Interviewer: Which two sequences do we start from?

Designer: The target is a flavin reductase family protein from Actinomycetes, and the sequence may be a single domain of it. The binder is a 73-residue minibinder.

Target sequence: MRGGLRPPESAHFRNVVGRYPTGVAIVTAATSEGPAGMAVNSFTSASLDPPLIIFCPAHSSTTWPVMQSSGIVAVNILAVEQEALGRQFAATGGDRFDGVRWSPGVNGAPLLAGASAWIEAHVVAEHPAGDHTVVIAMVDHLGADEGRDEPLIFHRGAFTGRRSATRNTIDGRAK

Starting binder sequence: RRVWFEFTPEERREYQDLARKLQEHRPPIRRAHSSHGHHHSRRRVRAGQAEARAELREFLRRVRERYRRRRRQ

A model of the two together, with the target as the first chain:
């Protein structure tokens, strides 16, 4: 085993963990300061019954504390065309909703136009986890835009918009 | 069927007010060591949520009316 396993200094940790590709999601909420949102790459499903999802905001986030008080969120799973939107919600400062088209969902949280899928949820638990919080939320409603099934990907610290080079000949069936 | 909006600053302030009402009637967050679920509390939360959602629907009706007058997507 060339190089072997090494202790997790910060750059090494980030380099190794970043080899796992993720989607890009924007978590949004209706807040006392208006619409709010933040980009995450830590979104995952956790349970089918009950239907639970997870995401992990950083303690350094100035946005999550405002969103947290509502307890009601939407998760907007970005499509490949939405790299600019992902960057906008990951940036510090400015108005993250400038030029953004959205509509409140059933629970009032902003649903972002052009997303591949939307999940409306309410927070049921939060657990400290080092410099992040593990947020567990129960899904109330969800849907997808079948016309936008190519996801925005985050891999090795970069956004990518292309499907992996793969064989597209598995029996030729869609869906 | 879904209409997507770029909200005016005034509409965003109205949404902000609705957000406060949604927060006032939010179900309690469950933590690992807490269980809060009185029968009366659940009824008040449901009633408050229904009222807040009704106000949100009326707000969206007004926003849709503005978009209809402008005829822009």
């Amino acid at each position: 085993m060339r190089g072997g396993l090494r202790p997790p200094e910060s750059a090494h940790f980030r380099n190794v963990v970043g080899r796992y590709p993720t989607g890009v999601a924007i978590v949004t909420a209706a807040t006392s300061e208006g619409p709010a949102g933040m980009a995450v790459n830590s979104f995952t499903s956790a349970s089918l019954d009950p239907p639970l999802i997870i995401f992990c905001p950083a303690h350094s986030s100035t946005t999550w504390p405002v969103m947290q008080s509502s307890g009601i969120v939407a998760v907007n799973i970005l499509a490949v065309e939405q790299e600019a939107l992902g960057r906008q919600f990951a940036a510090t400062g400015g108005d993250r909703f400038d030029g953004v088209r959205w509509s409140p969902g059933v629970n009032g949280a902003p649903l972002l136009a052009g997303a591949s899928a939307w999940i409306e949820a309410h927070v049921v638990a939060e657990h400290p986890a080092g410099d992040h919080t593990v947020v567990i939320a129960m899904v109330d409603h969800l849907g997808a835009d079948e016309g936008r099934d190519e996801p925005l990907i985050f891999h090795r610290g970069a956004f990518t918009g292309r499907r992996s080079a793969t064989r597209n000949t598995i029996d030729g069936r869609a869906k | 069927r879904r209409v997507w909006f770029e909200f005016t600053p005034e509409e965003r302030r109205e949404y902000q007010d609705l957000a406060r009402k949604l927060q006032e009637h939010r179900p309690p967050i469950r933590r690992a060591h807490s269980s809060h679920g009185h029968h009366h509390s659940r009824r008040r939360v449901r009633a408050g949520q229904a009222e807040a959602r009704a106000e949100l629907r009326e707000f969206l009706r007004r926003v849709r009316e503005r978009y209809r007058r402008r005829r822009r997507q």

Interviewer: Where does the binder sit?

Designer: Its first residues form a loop against the target's Trp102, Ser103 and Pro104. Helix 1 runs past the target's Ala30 to Gly34 and on to Ser69, where the binder's Arg26 takes over in the next loop. Helix 2 reaches Pro104 through Leu56 and Leu60. One caution: the structures and the verdicts we discuss are all a model's predictions, and none has been measured in a laboratory.

Interviewer: The first round combines Glu6Ser, Phe7Arg and Arg26Ile. What do they do to the binder's predicted affinity for the target?

Designer: They lower it, by a large margin in the prediction, so the parent sequence stays. In the parent, Glu6 rests on the target's Gly99, Phe7 on Trp102 and Pro104, and Arg26's side chain hydrogen-bonds to the backbone of Ser69 and Ser70. The model can't place any of the three replacements reliably. Isoleucine can't make Arg26's hydrogen bonds, which may contribute, but the three changes can't be separated.

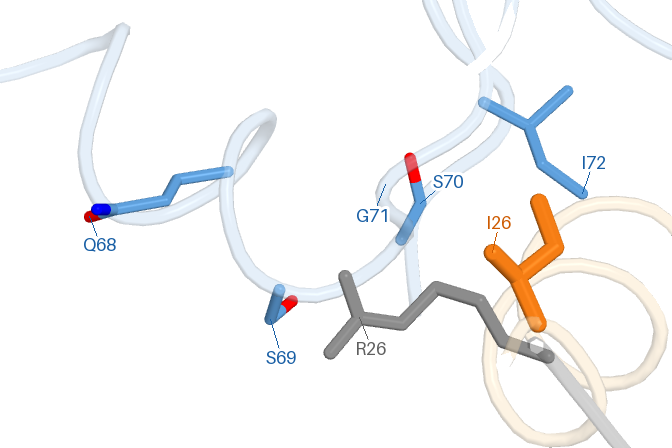
Close-up of Arg26Ile on the earlier pose, with the old side chain gray, the new one orange, and the target's Gln68, Ser69, Ser70, Gly71 and Ile72 blue. Dashes in these pictures mark polar contacts in a single prediction; the text goes by what most predictions agree on, which may be fewer bonds.

Interviewer: Next is Phe7Trp alone, in the N-terminal loop. How does the variant fare against the parent sequence?

Designer: Much worse, by prediction, and the parent sequence is kept. Phe7 lies against the target's Trp102 and Pro104; the tryptophan has no dependable position. Both side chains are aromatic, so the likelier problem is size: tryptophan is bulkier and may not fit the same space.

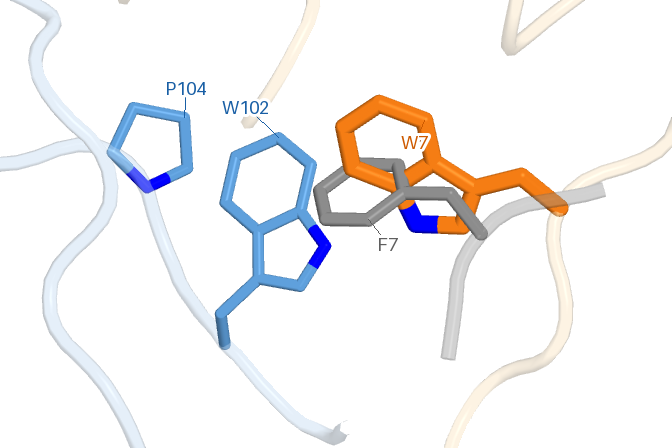
Close-up of Phe7Trp on the earlier pose, with the target's Trp102 and Pro104.

Interviewer: Now Arg20Lys on helix 1 and Ile29Leu in the loop after it. Is the result a stronger or a weaker predicted binder?

Designer: Neither; the model ranks it level with the parent sequence, which we retain. Lys20 still rests on the target's Ser32, as Arg20 does. Leu29 settles on Val124's neighbor Val123, where Ile29 only grazes Gln68, Val123 and Val124. Both swaps preserve character, one positive charge for another and one greasy side chain for another, which probably explains the tie.

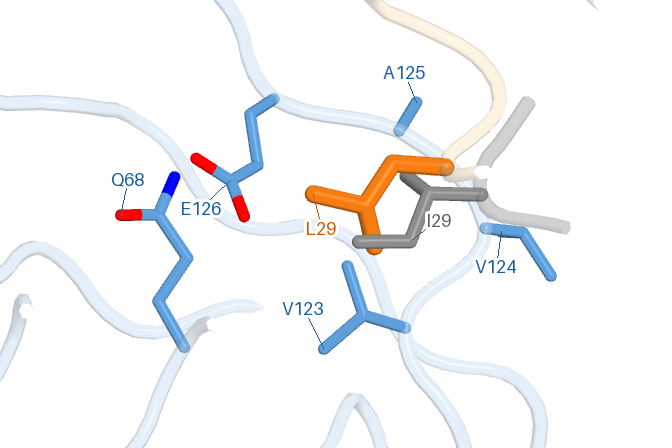
Close-up of Ile29Leu, with the target's Gln68, Val123, Val124, Ala125 and Glu126.

Interviewer: The following round joins Glu6Arg, Ala19Met and Ile29Tyr. Does this variant retain less predicted affinity than the parent sequence?

Designer: Yes, far less, so the parent sequence stands. Before the change, Glu6 touches the target's Gly99, Ala19 sits on Ala30 and Thr31, and Ile29 makes only slight contact. Afterward none of the new side chains has a trustworthy position. All three are larger than what they replace, so crowding is a fair guess, though no single one can be blamed.

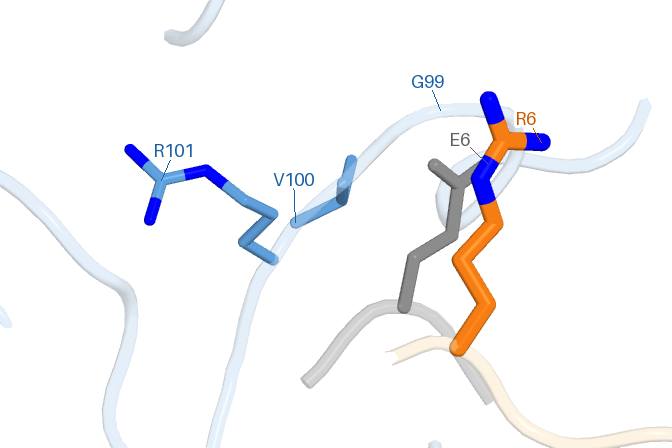
Close-up of Glu6Arg on the earlier pose, with the target's Gly99, Val100 and Arg101.

Interviewer: Arg53Thr moves us to helix 2. Is predicted binding to the target enhanced?

Designer: No, it is diminished, and the parent sequence remains. Arg53 only skims the target's Val106, and the model is unsure where Thr53 goes. Threonine is shorter and uncharged, so lost reach may matter, but so light a contact explains little.

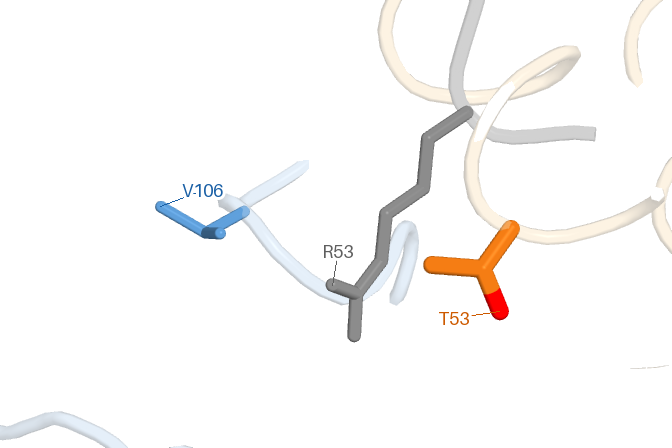
Close-up of Arg53Thr, with the target's Val106.

Interviewer: Gln16Lys is on helix 1. What does it do to predicted affinity?

Designer: It raises it, and the variant becomes the parent sequence. Gln16's side chain hydrogen-bonds to the backbone of the target's Ser32 and rests on Ser32, Glu33 and Gly34. Lys16 gives up that hydrogen bond but covers the same three residues. A positive charge near the target's negative Glu33 is a plausible reason for the gain.

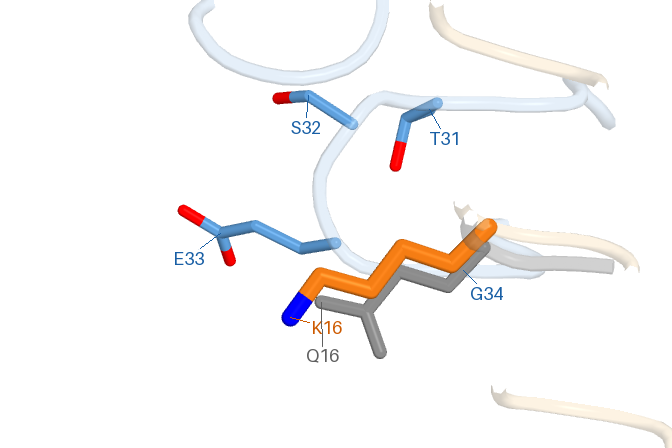
Close-up of Gln16Lys, with the target's Thr31, Ser32, Glu33 and Gly34.

Interviewer: On that background come Phe5Trp, Phe7Gln and Ala19Glu. How does the variant fare against the parent sequence?

Designer: The model rates it much worse, so the Lys16 design is kept. Phe5 pairs with the target's Trp102 backbone to backbone and touches Ser103; Phe7 covers Trp102 and Pro104; Ala19 sits on Ala30 and Thr31. No replacement is placed with confidence. Glutamine lacks the aromatic ring that faces Trp102, a possible factor, but the three effects are tangled.

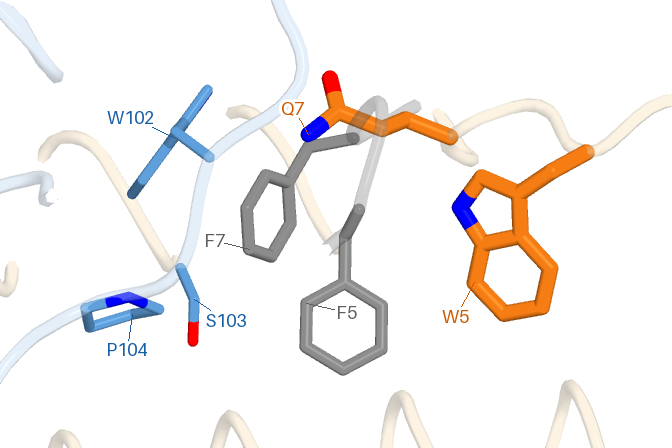
Close-up of Phe5Trp and Phe7Gln on the earlier pose, with the target's Trp102, Ser103 and Pro104.

Interviewer: Phe7Trp returns, this time beside Lys16. Would you call it a stronger or a weaker predicted binder?

Designer: Weaker, and the parent sequence holds. Phe7 still covers the target's Trp102 and Pro104, and the tryptophan still lacks a reliable position. Extra bulk remains the simplest inference, now on two backgrounds.

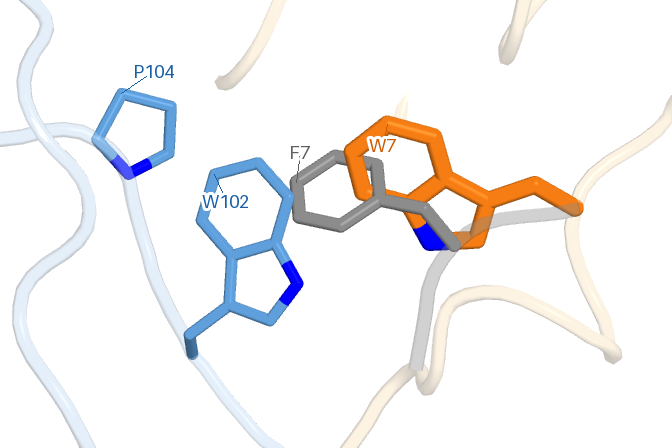
Close-up of Phe7Trp in the Lys16 background, on the earlier pose, with the target's Trp102 and Pro104.

Interviewer: Glu6Met in the loop is paired with Leu56Phe on helix 2. Does the variant retain less predicted affinity than the parent sequence?

Designer: Yes, much less, and the parent sequence is unchanged. Glu6 meets the target's Gly99 and Leu56 meets Pro104; neither newcomer is modelled dependably. Phenylalanine is bulkier than leucine and may crowd Pro104, but methionine could equally be at fault.

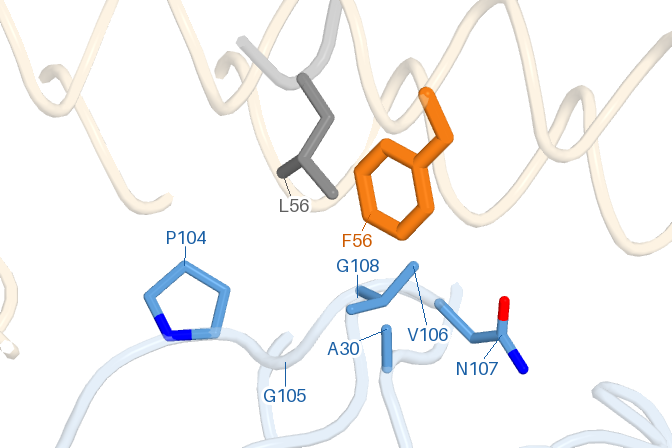
Close-up of Leu56Phe, with the target's Ala30, Pro104, Gly105, Val106, Asn107 and Gly108.

Interviewer: Arg68Ala is near the end of helix 2. Is predicted binding enhanced?

Designer: No, it is essentially unaltered, and the parent sequence carries on. Neither Arg68 nor Ala68 has a lasting contact with the target, so there is little here for the swap to disturb.

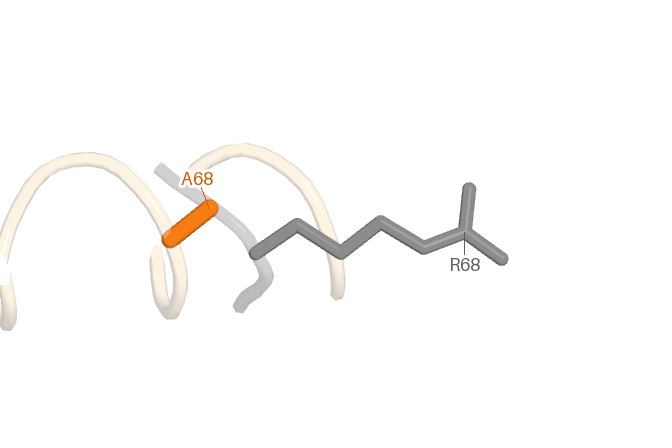
Close-up of Arg68Ala, where no target residue is near enough to be drawn.

Interviewer: Ala19Arg and Arg26Pro come together. What do they do to predicted affinity?

Designer: They lower it severely, so the parent sequence stays in place. Ala19 sits on the target's Ala30 and Thr31. Arg26's side chain hydrogen-bonds to the backbone of Ser69 and Ser70 and lies over Ser70, Gly71 and Ile72. Neither new residue is positioned with any certainty. Proline can't supply Arg26's side-chain hydrogen bonds, a likely cost, though Ala19Arg may share the blame.

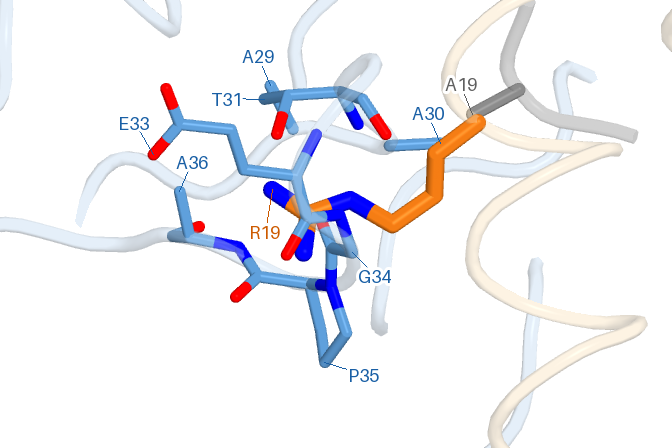
Close-up of Ala19Arg on the earlier pose, with the target's Ala29, Ala30, Thr31, Glu33, Gly34, Pro35 and Ala36.

Interviewer: Ala19Gly, Leu56Glu and Tyr67Phe span both helices. How does this variant fare against the parent sequence?

Designer: Far worse in the prediction; the parent sequence survives. Ala19 touches the target's Ala30 and Thr31, Leu56 touches Pro104, and Tyr67 merely brushes Arg101. All three replacements are left without a clear position. Swapping greasy leucine for charged glutamate beside Pro104 looks unfavorable, but nothing isolates it.

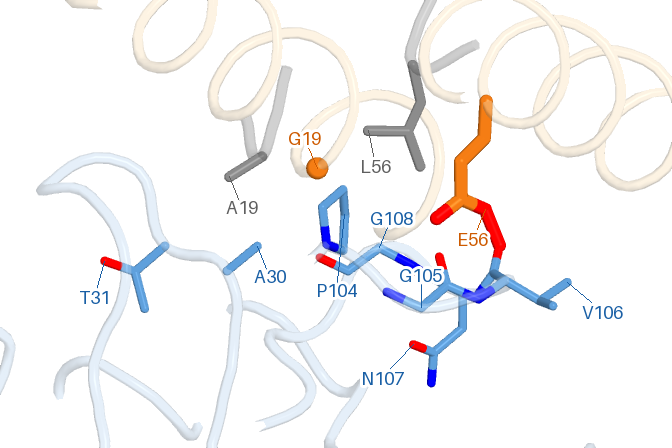
Close-up of Leu56Glu and Ala19Gly, with the target's Ala30, Thr31, Pro104, Gly105, Val106, Asn107 and Gly108.

Interviewer: Arg2Tyr and Trp4Tyr both alter the N-terminal loop. A stronger or a weaker predicted binder?

Designer: Weaker, by a wide margin, so the parent sequence is retained. Arg2 lies on the target's Ser103, while Trp4 is buried among Trp102, Ser103, Leu111, Leu112, Ala113 and Trp118. The model is sure of neither tyrosine. Tyrosine is smaller and more polar than tryptophan, so it may fill that greasy setting less well; the part played by Arg2Tyr is unknown.

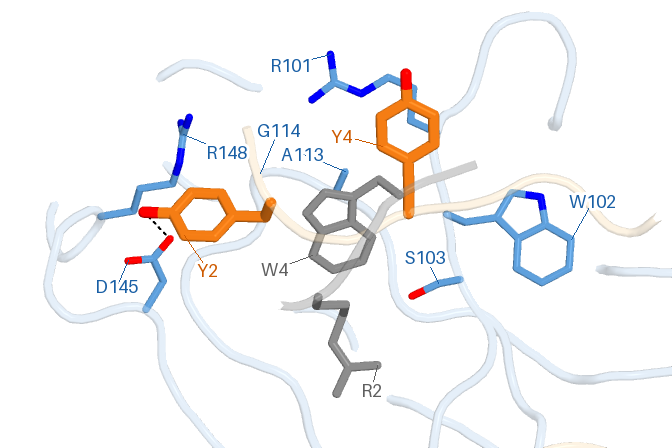
Close-up of Trp4Tyr and Arg2Tyr, with the target's Arg101, Trp102, Ser103, Ala113, Gly114, Asp145 and Arg148.

Interviewer: Arg2Met and Val3Thr are in the same loop. Does the variant retain less predicted affinity than the parent sequence?

Designer: No, it holds much more, and it becomes the parent sequence. Arg2 touches the target's Ser103 and Val3 barely does. Met2 instead lies on Trp102 and pairs with it backbone to backbone, while Thr3 rests on Arg101. The whole pose shifts: Trp4 leaves Trp102, Ser103 and Leu111 for Gly34 and Pro35, and Arg20 gains Ser32. Uncharged, greasy methionine plausibly suits Trp102, but the two substitutions share the credit.

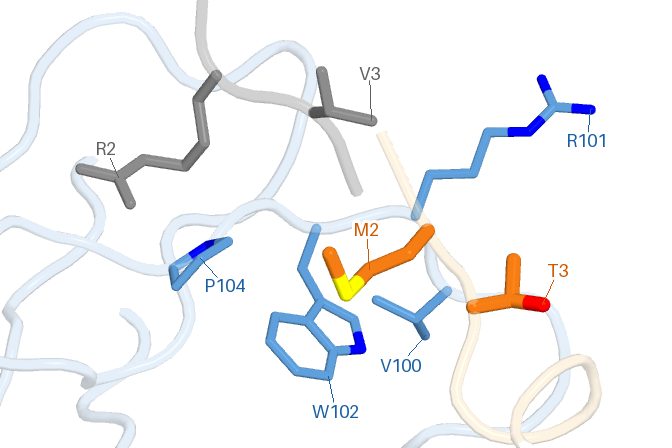
Close-up of Arg2Met and Val3Thr, the old binder laid onto the new pose, with the target's Val100, Arg101, Trp102 and Pro104.

Interviewer: Arg1Ser is at the chain's start and Leu22Ile on helix 1. Is predicted binding enhanced?

Designer: Yes, enhanced, and this pair joins the parent sequence. Arg1 rests on the target's Ala113; Ser1 makes light contact with Arg101, Trp102 and Ser103 instead. Leu22 and Ile22 both touch the target only faintly. Removing a positive charge near the target's Arg101 may help, though such thin contacts leave the gain mostly unexplained.

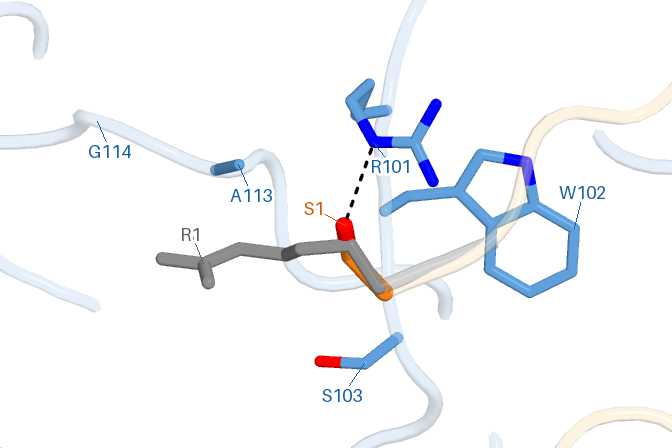
Close-up of Arg1Ser, with the target's Arg101, Trp102, Ser103, Ala113 and Gly114.

Interviewer: Phe5Lys, Gln23Ala and Tyr67Met are next. What do they do to predicted affinity?

Designer: They raise it, and the variant becomes the parent sequence. Since the pose shift, positions 5 and 67 have no lasting target contact, before or after this change. Ala23 stays on the target's Ser69 and Ser70, as Gln23 does, with a smaller side chain. The contacts don't account for the improvement, and the three can't be told apart.

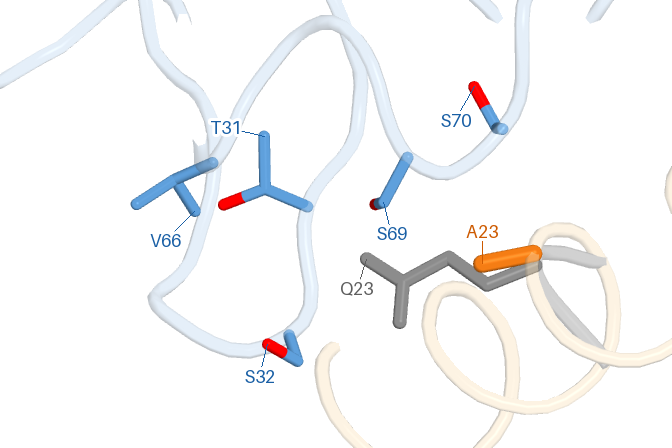
Close-up of Gln23Ala, with the target's Thr31, Ser32, Val66, Ser69 and Ser70.

Interviewer: Which design ends up best?

Designer: This last one, predicted to be far better than the starting binder. It carries Arg1Ser, Arg2Met, Val3Thr, Phe5Lys, Gln16Lys, Leu22Ile, Gln23Ala and Tyr67Met.

Best binder sequence: SMTWKEFTPEERREYKDLARKIAEHRPPIRRAHSSHGHHHSRRRVRAGQAEARAELREFLRRVRERMRRRRRQ

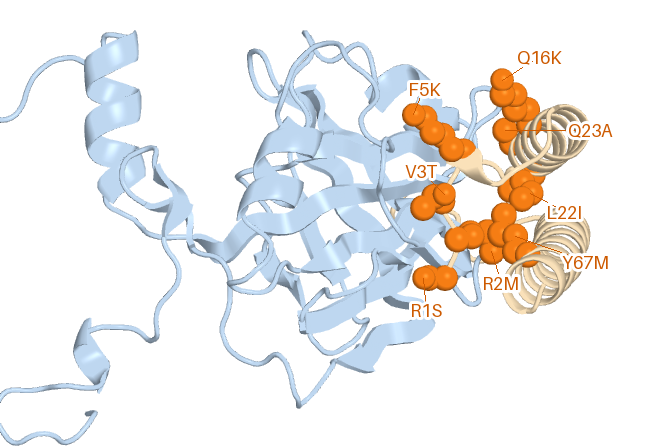
The whole complex, target pale blue and binder pale orange, with the side chains that differ from the start as orange spheres.

Interviewer: What does this target want from a binder?

Designer: The predictions favor a snug, mostly greasy loop around the target's Trp102. Phenylalanine at position 7 is the firmest lesson there, since tryptophan alone loses on two backgrounds. Methionine at 2 and threonine at 3 do well as a pair. Tryptophan at 4 looks worth keeping, though its only replacement comes alongside another change.

On helix 1, lysine at 16 is favored on its own merits, near the target's Glu33. Position 20 seems to accept either arginine or lysine. Alanine at 19 sits close to Ala30 and Thr31; glycine, methionine, glutamate and arginine all appear in losing combinations, so it is best left alone, with the doubt that none is tested singly. A small alanine at 23 is acceptable beside Ser69 and Ser70.

Arginine at 26 offers side-chain hydrogen bonds to the backbone around Gln68 to Ser70, which isoleucine and proline can't, though both fail in company. On helix 2, keep arginine at 53, where threonine alone costs affinity in the model, and probably leucine at 56. Avoid extra bulk at position 7, and be wary of changing 19 or 26. Position 68, away from the target, looks free to vary.